# Side-chain replacements in a nanobody against a HicA-like toxin

The target is the HicA-like toxin of a HicAB toxin-antitoxin system from Hyphomicrobiales.

Target sequence: MNHHQRKILHAIFAHPVNANLEMKDVSAVFNGLGAETDVRTKNRVGVKLHGKETTLHLANHTLSRAEVIEVRKFLEACGVTVGAFPA

Starting nanobody (both chains numbered sequentially): QVQLQESGGGLVQAGGSLRLSCAASERLSGLGAMGWFRQGPGKEREFAAAILTSTGKTYYADSVKGRFTISRDNDKNTVYLQMNSLKPDDTAVYYCAASLFWSRSGGYYDSNSIYWGQGTQVTVSS

Predicted starting complex, target first:
């Protein structure tokens, strides 16, 4: 992952939930982690990473709180930690 | 918001070549795929070529396969479309497109995950 992608990863895990994260930021982190994505519908993106798979509901250019938490929970399930990618 | 800047269009004789460029405002590593669509006179916009940013895998419409080559330069955040053996039927406005997430259908771009350039005209005279 590059420096920009690592900064975004840290923002995904920040408390309180970061209100400025965008759909493009999620794309950047997934690309940096080597995730496979597949747009299924207008608002649903399938993602596979580290042998885990889910469907994320990503409807907004600026992520809602629920969308950030959904992305965070998937990354946690995949064993992704901020400590592995220091900013 | 991803912004795309196209260049390289123009007038060329049949059998000639042109190279289109599209510079992205975001790093290519932050995009799922980039590609080109085209719209000929009186026609619907159609897929021409795409490249996945993670793997570099390429996809082409049958009508351009073997004549067009898509490539990328990650340091310049730019994708290129090399167009060889041009035919009058290739006359169109060529649009750069960027998708935040890749679609399994290899050219499926829908709604909130796709950004478009302004288009650049390619005219092929006989």
């Amino acid at each position: 992952m590059n420096h920009h992608q690592r900064k975004i990863l840290h923002a995904i895990f920040a408390h309180p939930v970061n209100a400025n994260l965008e759909m493009k930021d999620v794309s950047a982190v997934f690309n940096g982690l080597g995730a496979e994505t597949d747009v299924r519908t207008k608002n649903r993106v399938g993602v596979k990473l580290h042998g885990k798979e889910t469907t994320l509901h990503l409807a907004n250019h600026t992520l809602s709180r629920a969308e950030v938490i959904e992305v965070r929970k998937f990354l946690e399930a995949c064993g992704v930690t901020v400590g592995a990618f220091p900013a | 918001q991803v912004q795309l800047q196209e260049s390289g269009g123009g007038l060329v004789q049949a059998g000639g070549s042109l190279r289109l460029s599209c510079a992205a405002s975001e790093r290519l590593s932050g995009l799922g795929a980039m590609g080109w669509f085209r719209q000929g006179p009186g026609k619907e916009r159609e897929f021409a070529a795409a490249i996945l940013t993670s793997t570099g895998k390429t996809y082409y419409a049958d009508s351009v396969k073997g004549r067009f080559t898509i490539s990328r330069d990650n340091d310049k955040n730019t994708v290129y479309l090399q167009m060889n053996s041009l035919k009058p039927d290739d006359t169109a406005v060529y649009y750069c497109a960027a998708s935040l997430f890749w679609s399994r259908s290899g050219g499926y771009y829908d709604s909130n995950s796709i950004y478009w350039g302004q288009g650049t005209q390619v005219t092929v005279s006989s």

All structures and binding outcomes here are computed predictions rather than measurements.

## Trial 1: Leu31→His, Phe101→Arg, Trp102→His

What happens when three hydrophobic binder residues in CDR1 and CDR3 turn polar?

Result: Predicted binding weakens, and the starting design remains the baseline. Before, Leu31 only grazes the target, Phe101 rests on the target's Met23, Val26, Ser27, Thr37, Val45 and Leu58, and Trp102's backbone hydrogen-bonds to target Thr37 and Val39. Afterward, no reliable pose emerges. Arginine plausibly suits that greasy patch poorly, though no replacement is isolated.

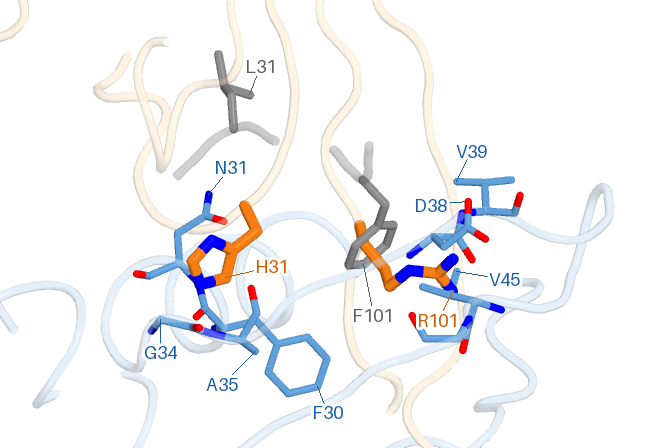
Phe101→Arg and Leu31→His near target Phe30, Asn31, Val39 and Val45, with old side chains gray, new ones orange and target residues blue. Here and below, any dashes link polar atoms that lie close in one sampled model; some don't hold up in repeat predictions, and the text doesn't count them.

## Trial 2: Ser54→Asn

How does an amide in CDR2 affect binding?

Result: Computed binding goes up, and Asn54 joins the baseline. Neither side chain steadily touches the target, so the effect may be indirect. Binder Leu31 gains packing on target Phe30 and Asn31, and binder Asn112 gains a hydrogen bond to target Asn43, although Leu100 loses packing on target Ser27.

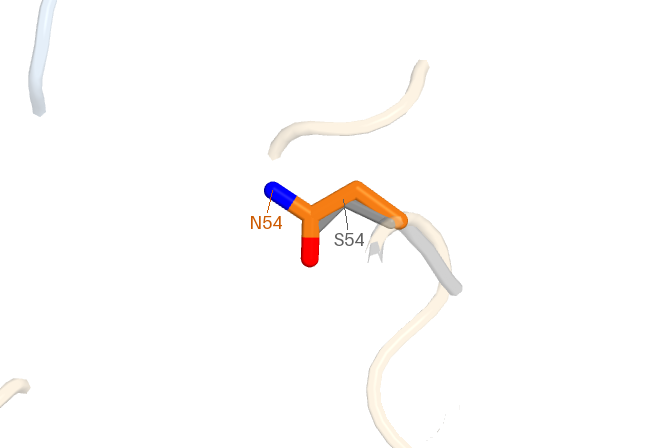
Ser54→Asn, with no target residue close enough to draw.

## Trial 3: Leu31→Phe

What does an aromatic ring do at this CDR1 position?

Result: The replacement is expected to hurt and is dropped. Leucine lies against target Phe30, Asn31 and Thr37, whereas phenylalanine makes only a backbone hydrogen bond to Asn31. The rigid ring may fit this helical surface less well.

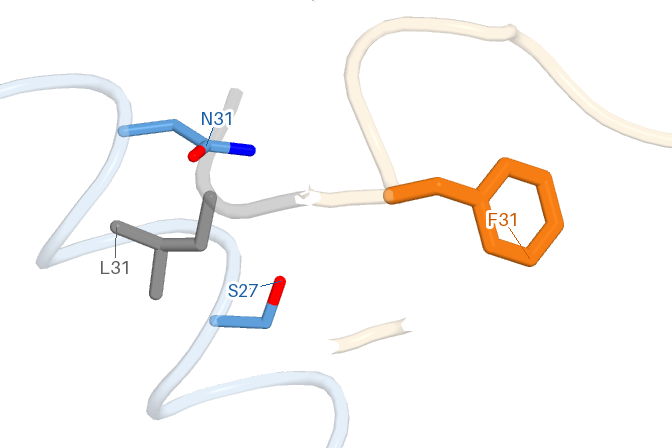
Leu31→Phe beside target Ser27 and Asn31.

## Trial 4: Gly30→Asn, Ile114→Val

How does enlarging a CDR1 residue while trimming one in CDR3 play out?

Result: Predicted affinity decreases, so the baseline stands. Gly30 hardly reaches the target, while Asn30 touches target Ala28 and hydrogen-bonds through its backbone to Ser27. Val114 lacks isoleucine's faint contact with target His61. Binder Leu31 and Asn112 both lose packing, which may outweigh the gains.

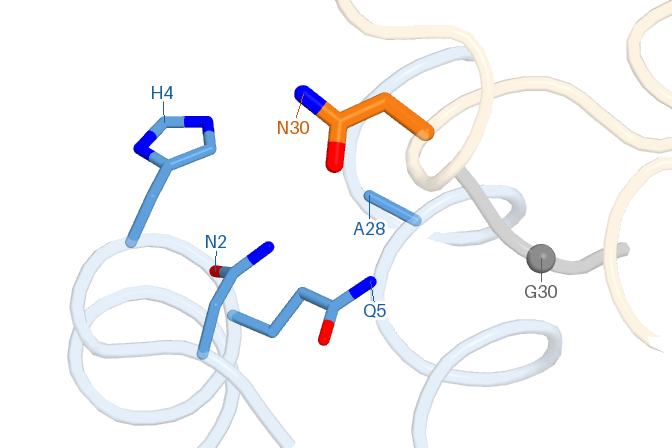
Gly30→Asn near target Asn2, His4, Gln5 and Ala28.

## Trial 5: Ser29→Gly, Ser111→Tyr

What follows when one binder serine shrinks and another grows?

Result: The variant is predicted to bind much more weakly and is discarded. Ser29 in CDR1 brushes target Ala28 and Asn31, and Ser111 in CDR3 brushes target Val39. The variant has no dependable pose, and such light contacts do not explain the drop.

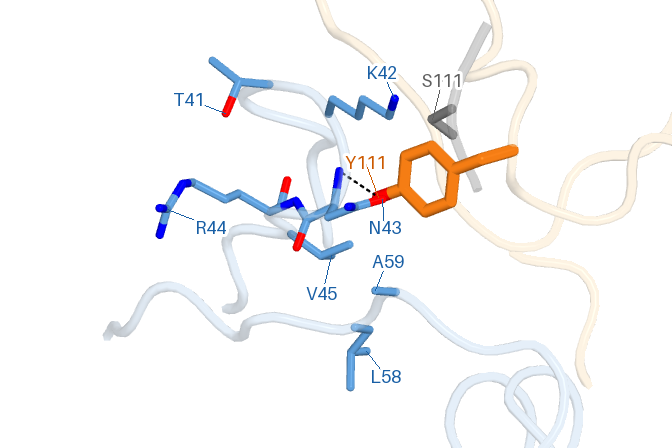
Ser111→Tyr near target Thr41, Lys42, Asn43 and Leu58.

## Trial 6: Tyr109→Trp, Asn112→Trp

What is the effect of two tryptophans in CDR3?

Result: Computed binding falls sharply, leaving the baseline unchanged. Tyr109 has no lasting contact, but Asn112 hydrogen-bonds with target Asn43, Ala59 and His61. The model cannot place the variant with confidence. Crowding at 112 is one possibility, though either replacement could be responsible.

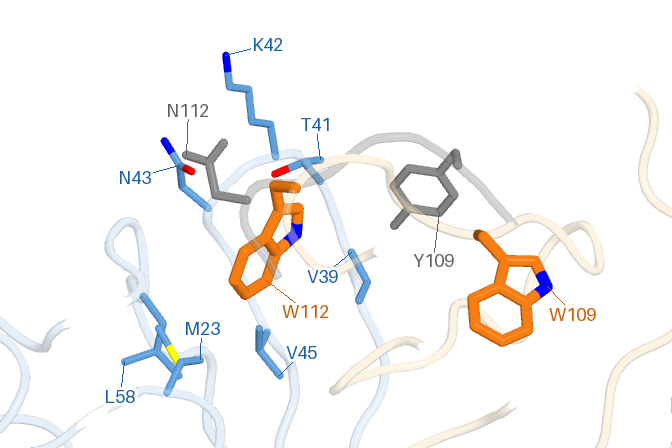
Asn112→Trp and Tyr109→Trp near target Met23, Val39, Asn43 and Leu58.

## Trial 7: Gly30→Asn, Ser99→Leu, Gly106→Arg

How does asparagine at 30 fare alongside two CDR3 replacements?

Result: Predicted affinity increases greatly, and all three enter the baseline. Where glycine only skims the surface, Asn30 hydrogen-bonds to target Asn2 and Gln5 and rests on Ala28. Amides suit such partners because they both donate and accept hydrogen bonds. Binder Ser29, Leu31 and Thr53 gain hydrogen bonds too.

Positions 99 and 106 make no steady contact before or after, but may shape CDR3. Since Asn30 also appears in the unfavorable Trial 4, it cannot take the credit alone.

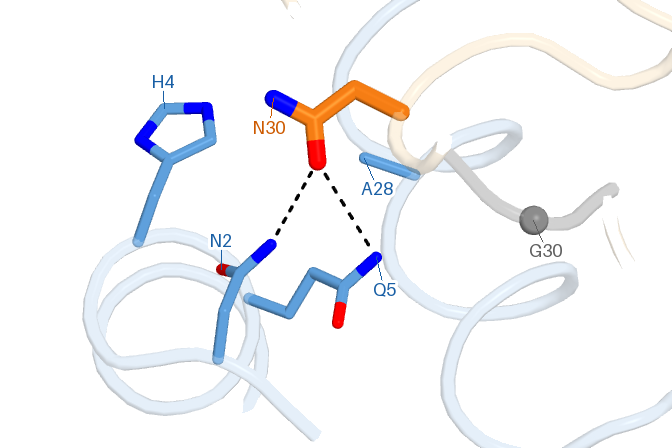
Gly30→Asn beside target Asn2, His4, Gln5 and Ala28.

## Trial 8: Asn112→His

What changes with a polar ring at this CDR3 position?

Result: Predicted binding stays about the same, and the baseline keeps asparagine. Histidine retains the packing on target Met23 but gives up hydrogen bonds to Asn43 and the Ala59 backbone, suggesting that these bonds are dispensable.

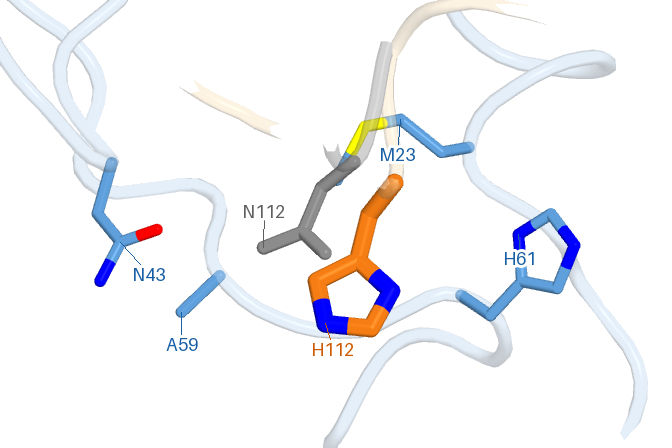
Asn112→His near target Met23, Asn43, Ala59 and His61.

## Trial 9: Asn30→Ser, Leu31→Pro, Phe101→Leu

What do smaller side chains in CDR1 and CDR3 bring?

Result: The combination is expected to hurt badly and is set aside. In the baseline, Asn30 bonds to target Asn2 and Gln5, Leu31's backbone bonds to target Asn31, and Phe101 covers the hydrophobic patch. No trustworthy pose remains. Serine has less reach, proline lacks a backbone NH, and leucine fills less space, so any could contribute.

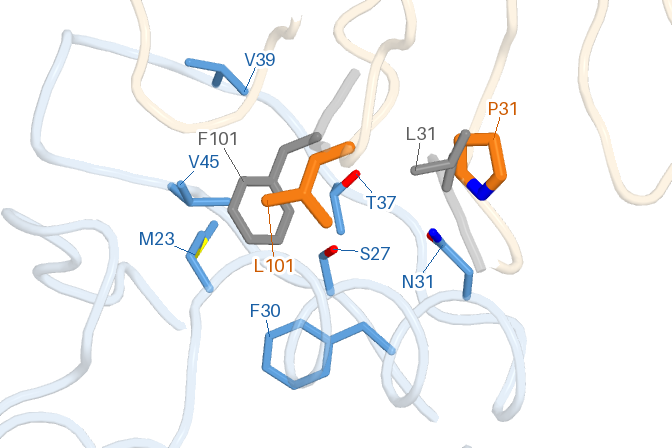
Phe101→Leu and Leu31→Pro near target Met23, Phe30, Asn31 and Val45.

## Trial 10: Asn30→Thr, Ser103→Asn, Tyr108→Phe

How do three conservative replacements at binder contact positions behave?

Result: Computed binding goes down, and none is kept. Thr30 still touches target Ala28 but trades the bonds to Asn2 and Gln5 for a backbone bond to Ser27. Asn103 touches target Val39 without serine's bond to its backbone. Phe108, lacking tyrosine's hydroxyl, loses the bond to the target's Lys42 backbone and the packing on Val39 and Thr41. These losses probably share the cost.

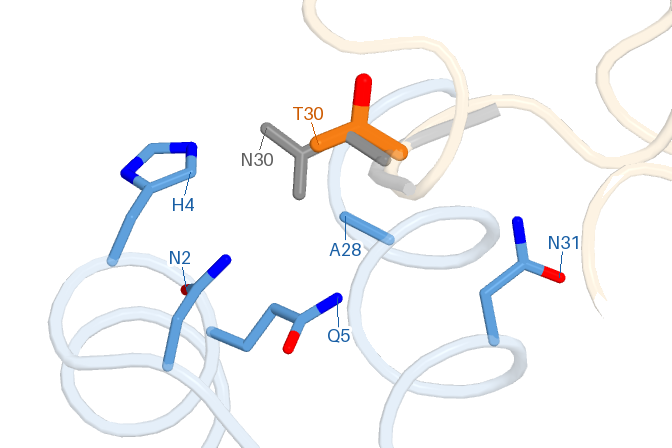
Asn30→Thr near target Asn2, Gln5, Ala28 and Asn31.

## Trial 11: Asn112→Leu, Ile114→Val

What comes of two aliphatic replacements late in CDR3?

Result: This variant is predicted to bind more tightly and becomes the baseline. Leucine gives up asparagine's hydrogen bonds but nestles against target Met23, Ala59 and His61, and binder Phe101 gains contact with target Val39. Neither residue at 114 holds a contact. Nonpolar packing at 112 is a plausible explanation, though leucine is not tested alone.

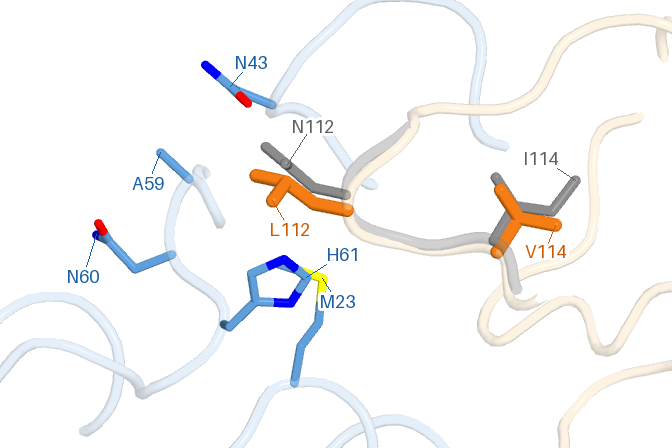
Asn112→Leu and Ile114→Val near target Met23, Asn43, Ala59 and His61.

## Trial 12: Leu52→Ile

What does moving a side-chain branch in CDR2 do?

Result: The replacement is predicted to weaken binding, so leucine stays. Neither isomer steadily meets the target. Binder Asp110 loses its packing on target Lys42, but the contacts do not reveal why.

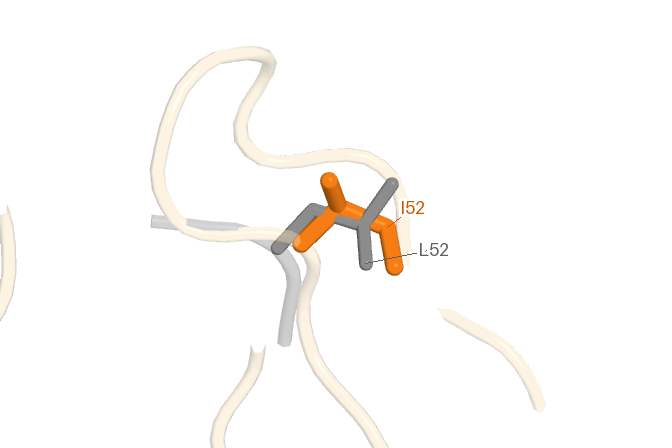
Leu52→Ile, with no target residue in drawing range.

## Trial 13: Thr53→Ser

What is the effect of removing a methyl group in CDR2?

Result: Computed binding is essentially unchanged, and threonine is retained. Serine loses the hydrogen bond to target Asn31. New bonds from binder Asn30 to target Ser27 and from binder Asn54 to the target's Ala35 backbone may compensate.

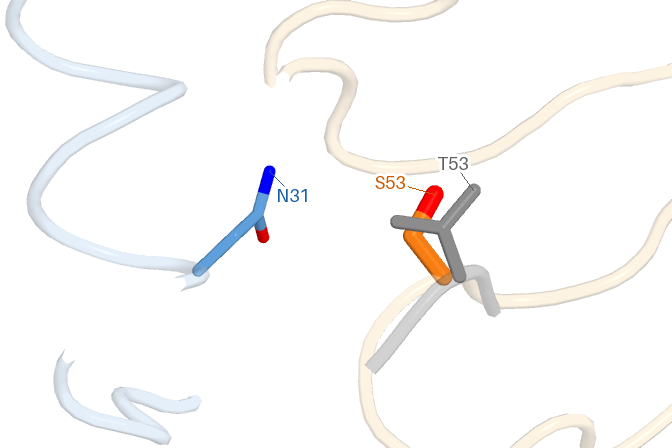
Thr53→Ser beside target Asn31.

## Trial 14: Ser113→Tyr

How does a larger side chain fare at this CDR3 position?

Result: Predicted affinity decreases, and the baseline holds. Serine grazes target Met23, while tyrosine finds no stable partner. Despite some gains elsewhere, binder Phe101 loses contact with target Val39, Trp102 loses its backbone bond to target Asp38, and Arg104 loses packing there. The loop may have shifted.

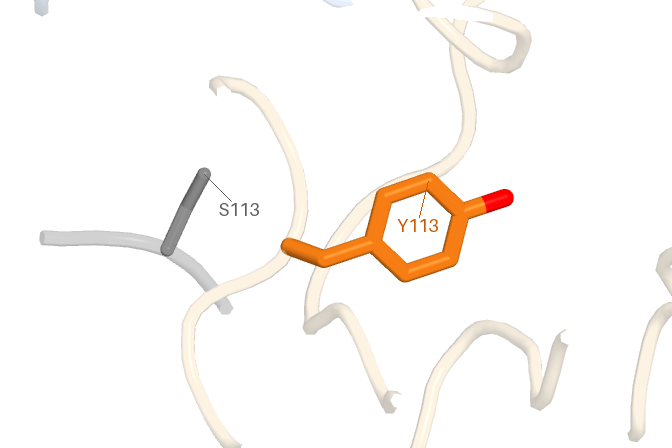
Ser113→Tyr, with no target residue near enough to show.

## Trial 15: Phe101→Gln

What happens when this CDR3 ring becomes an amide?

Result: Binding is predicted to weaken drastically, so phenylalanine stays. Its ring contacts target Met23, Val26, Ser27, Phe30, Thr37, Val39, Val45 and Leu58, whereas glutamine yields no convincing pose. This single replacement supports the inference from Trials 1 and 9 that the patch prefers a large hydrophobic ring.

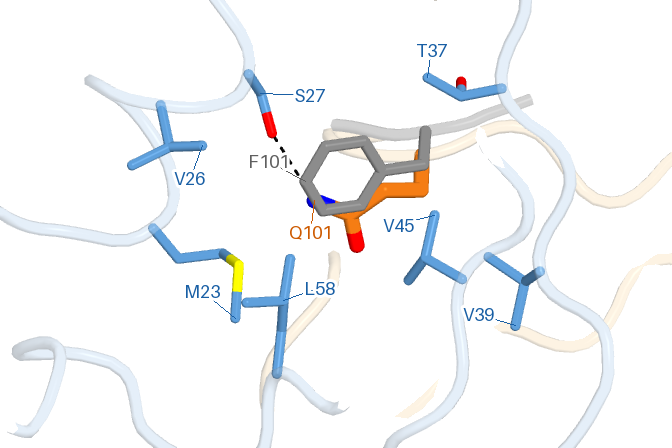
Phe101→Gln among target Met23, Val26, Val39, Val45 and Leu58.

## Trial 16: Ser103→Lys

What does a long, charged side chain do at this CDR3 position?

Result: The design is predicted to bind more weakly, and serine remains. Like asparagine in Trial 10, lysine leans on target Val39 without serine's bond to its backbone. Binder Phe101 and Tyr108 lose packing on Val39, and Trp102 loses its bond to target Asp38. A small hydroxyl seems to fit better.

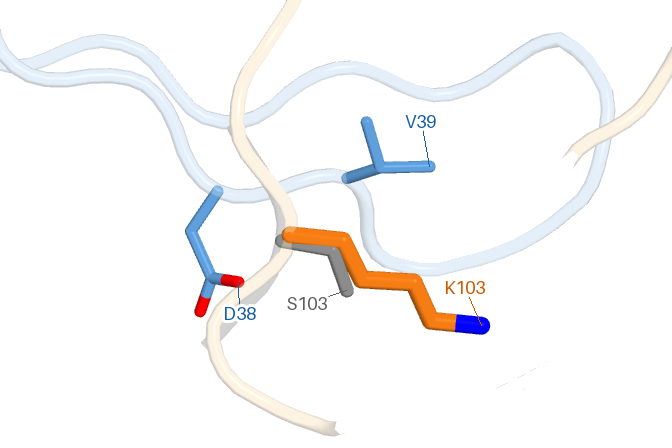
Ser103→Lys beside target Asp38 and Val39.

## The final design

The best design comes from Trial 11 and carries Gly30→Asn, Ser54→Asn, Ser99→Leu, Gly106→Arg, Asn112→Leu and Ile114→Val. It is predicted to bind far more tightly than the starting nanobody, with a confidently modelled interface.

Final sequence: QVQLQESGGGLVQAGGSLRLSCAASERLSNLGAMGWFRQGPGKEREFAAAILTNTGKTYYADSVKGRFTISRDNDKNTVYLQMNSLKPDDTAVYYCAALLFWSRSRGYYDSLSVYWGQGTQVTVSS

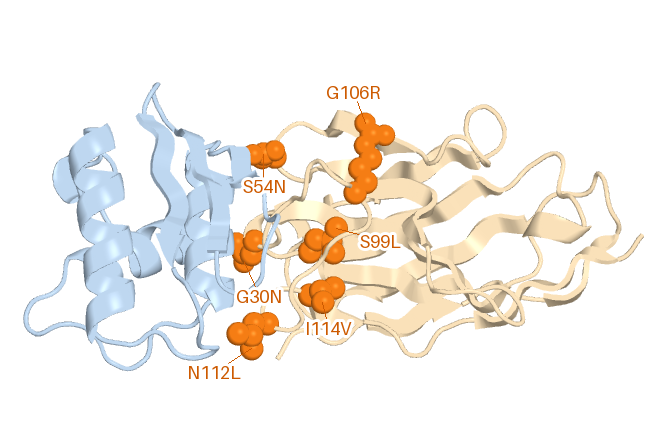
The final complex, with the target pale blue, the binder pale orange and side chains that differ from the start as orange spheres.

## What this target wants from a binder

The predictions favor phenylalanine at binder position 101, covering the target's hydrophobic patch, with Leu100 on the adjacent helix and Leu112 against target Met23, Ala59 and His61. Along target residues 37–43, they favor backbone hydrogen bonds from binder Trp102 and Arg104, a small hydroxyl at 103 and tyrosine at 108.

In CDR1 and CDR2, the favored arrangement is largely polar. Binder Asn30, in combination with Leu99 and Arg106, reaches target Asn2 and Gln5, while Thr53 and Asn54 hydrogen-bond to target Asn31.

The predictions argue against a polar residue at binder position 101, phenylalanine at 31, isoleucine at 52, lysine at 103 and tyrosine at 113. Paired tryptophans at 109 and 112 are also disfavored, as is Gly29 together with Tyr111.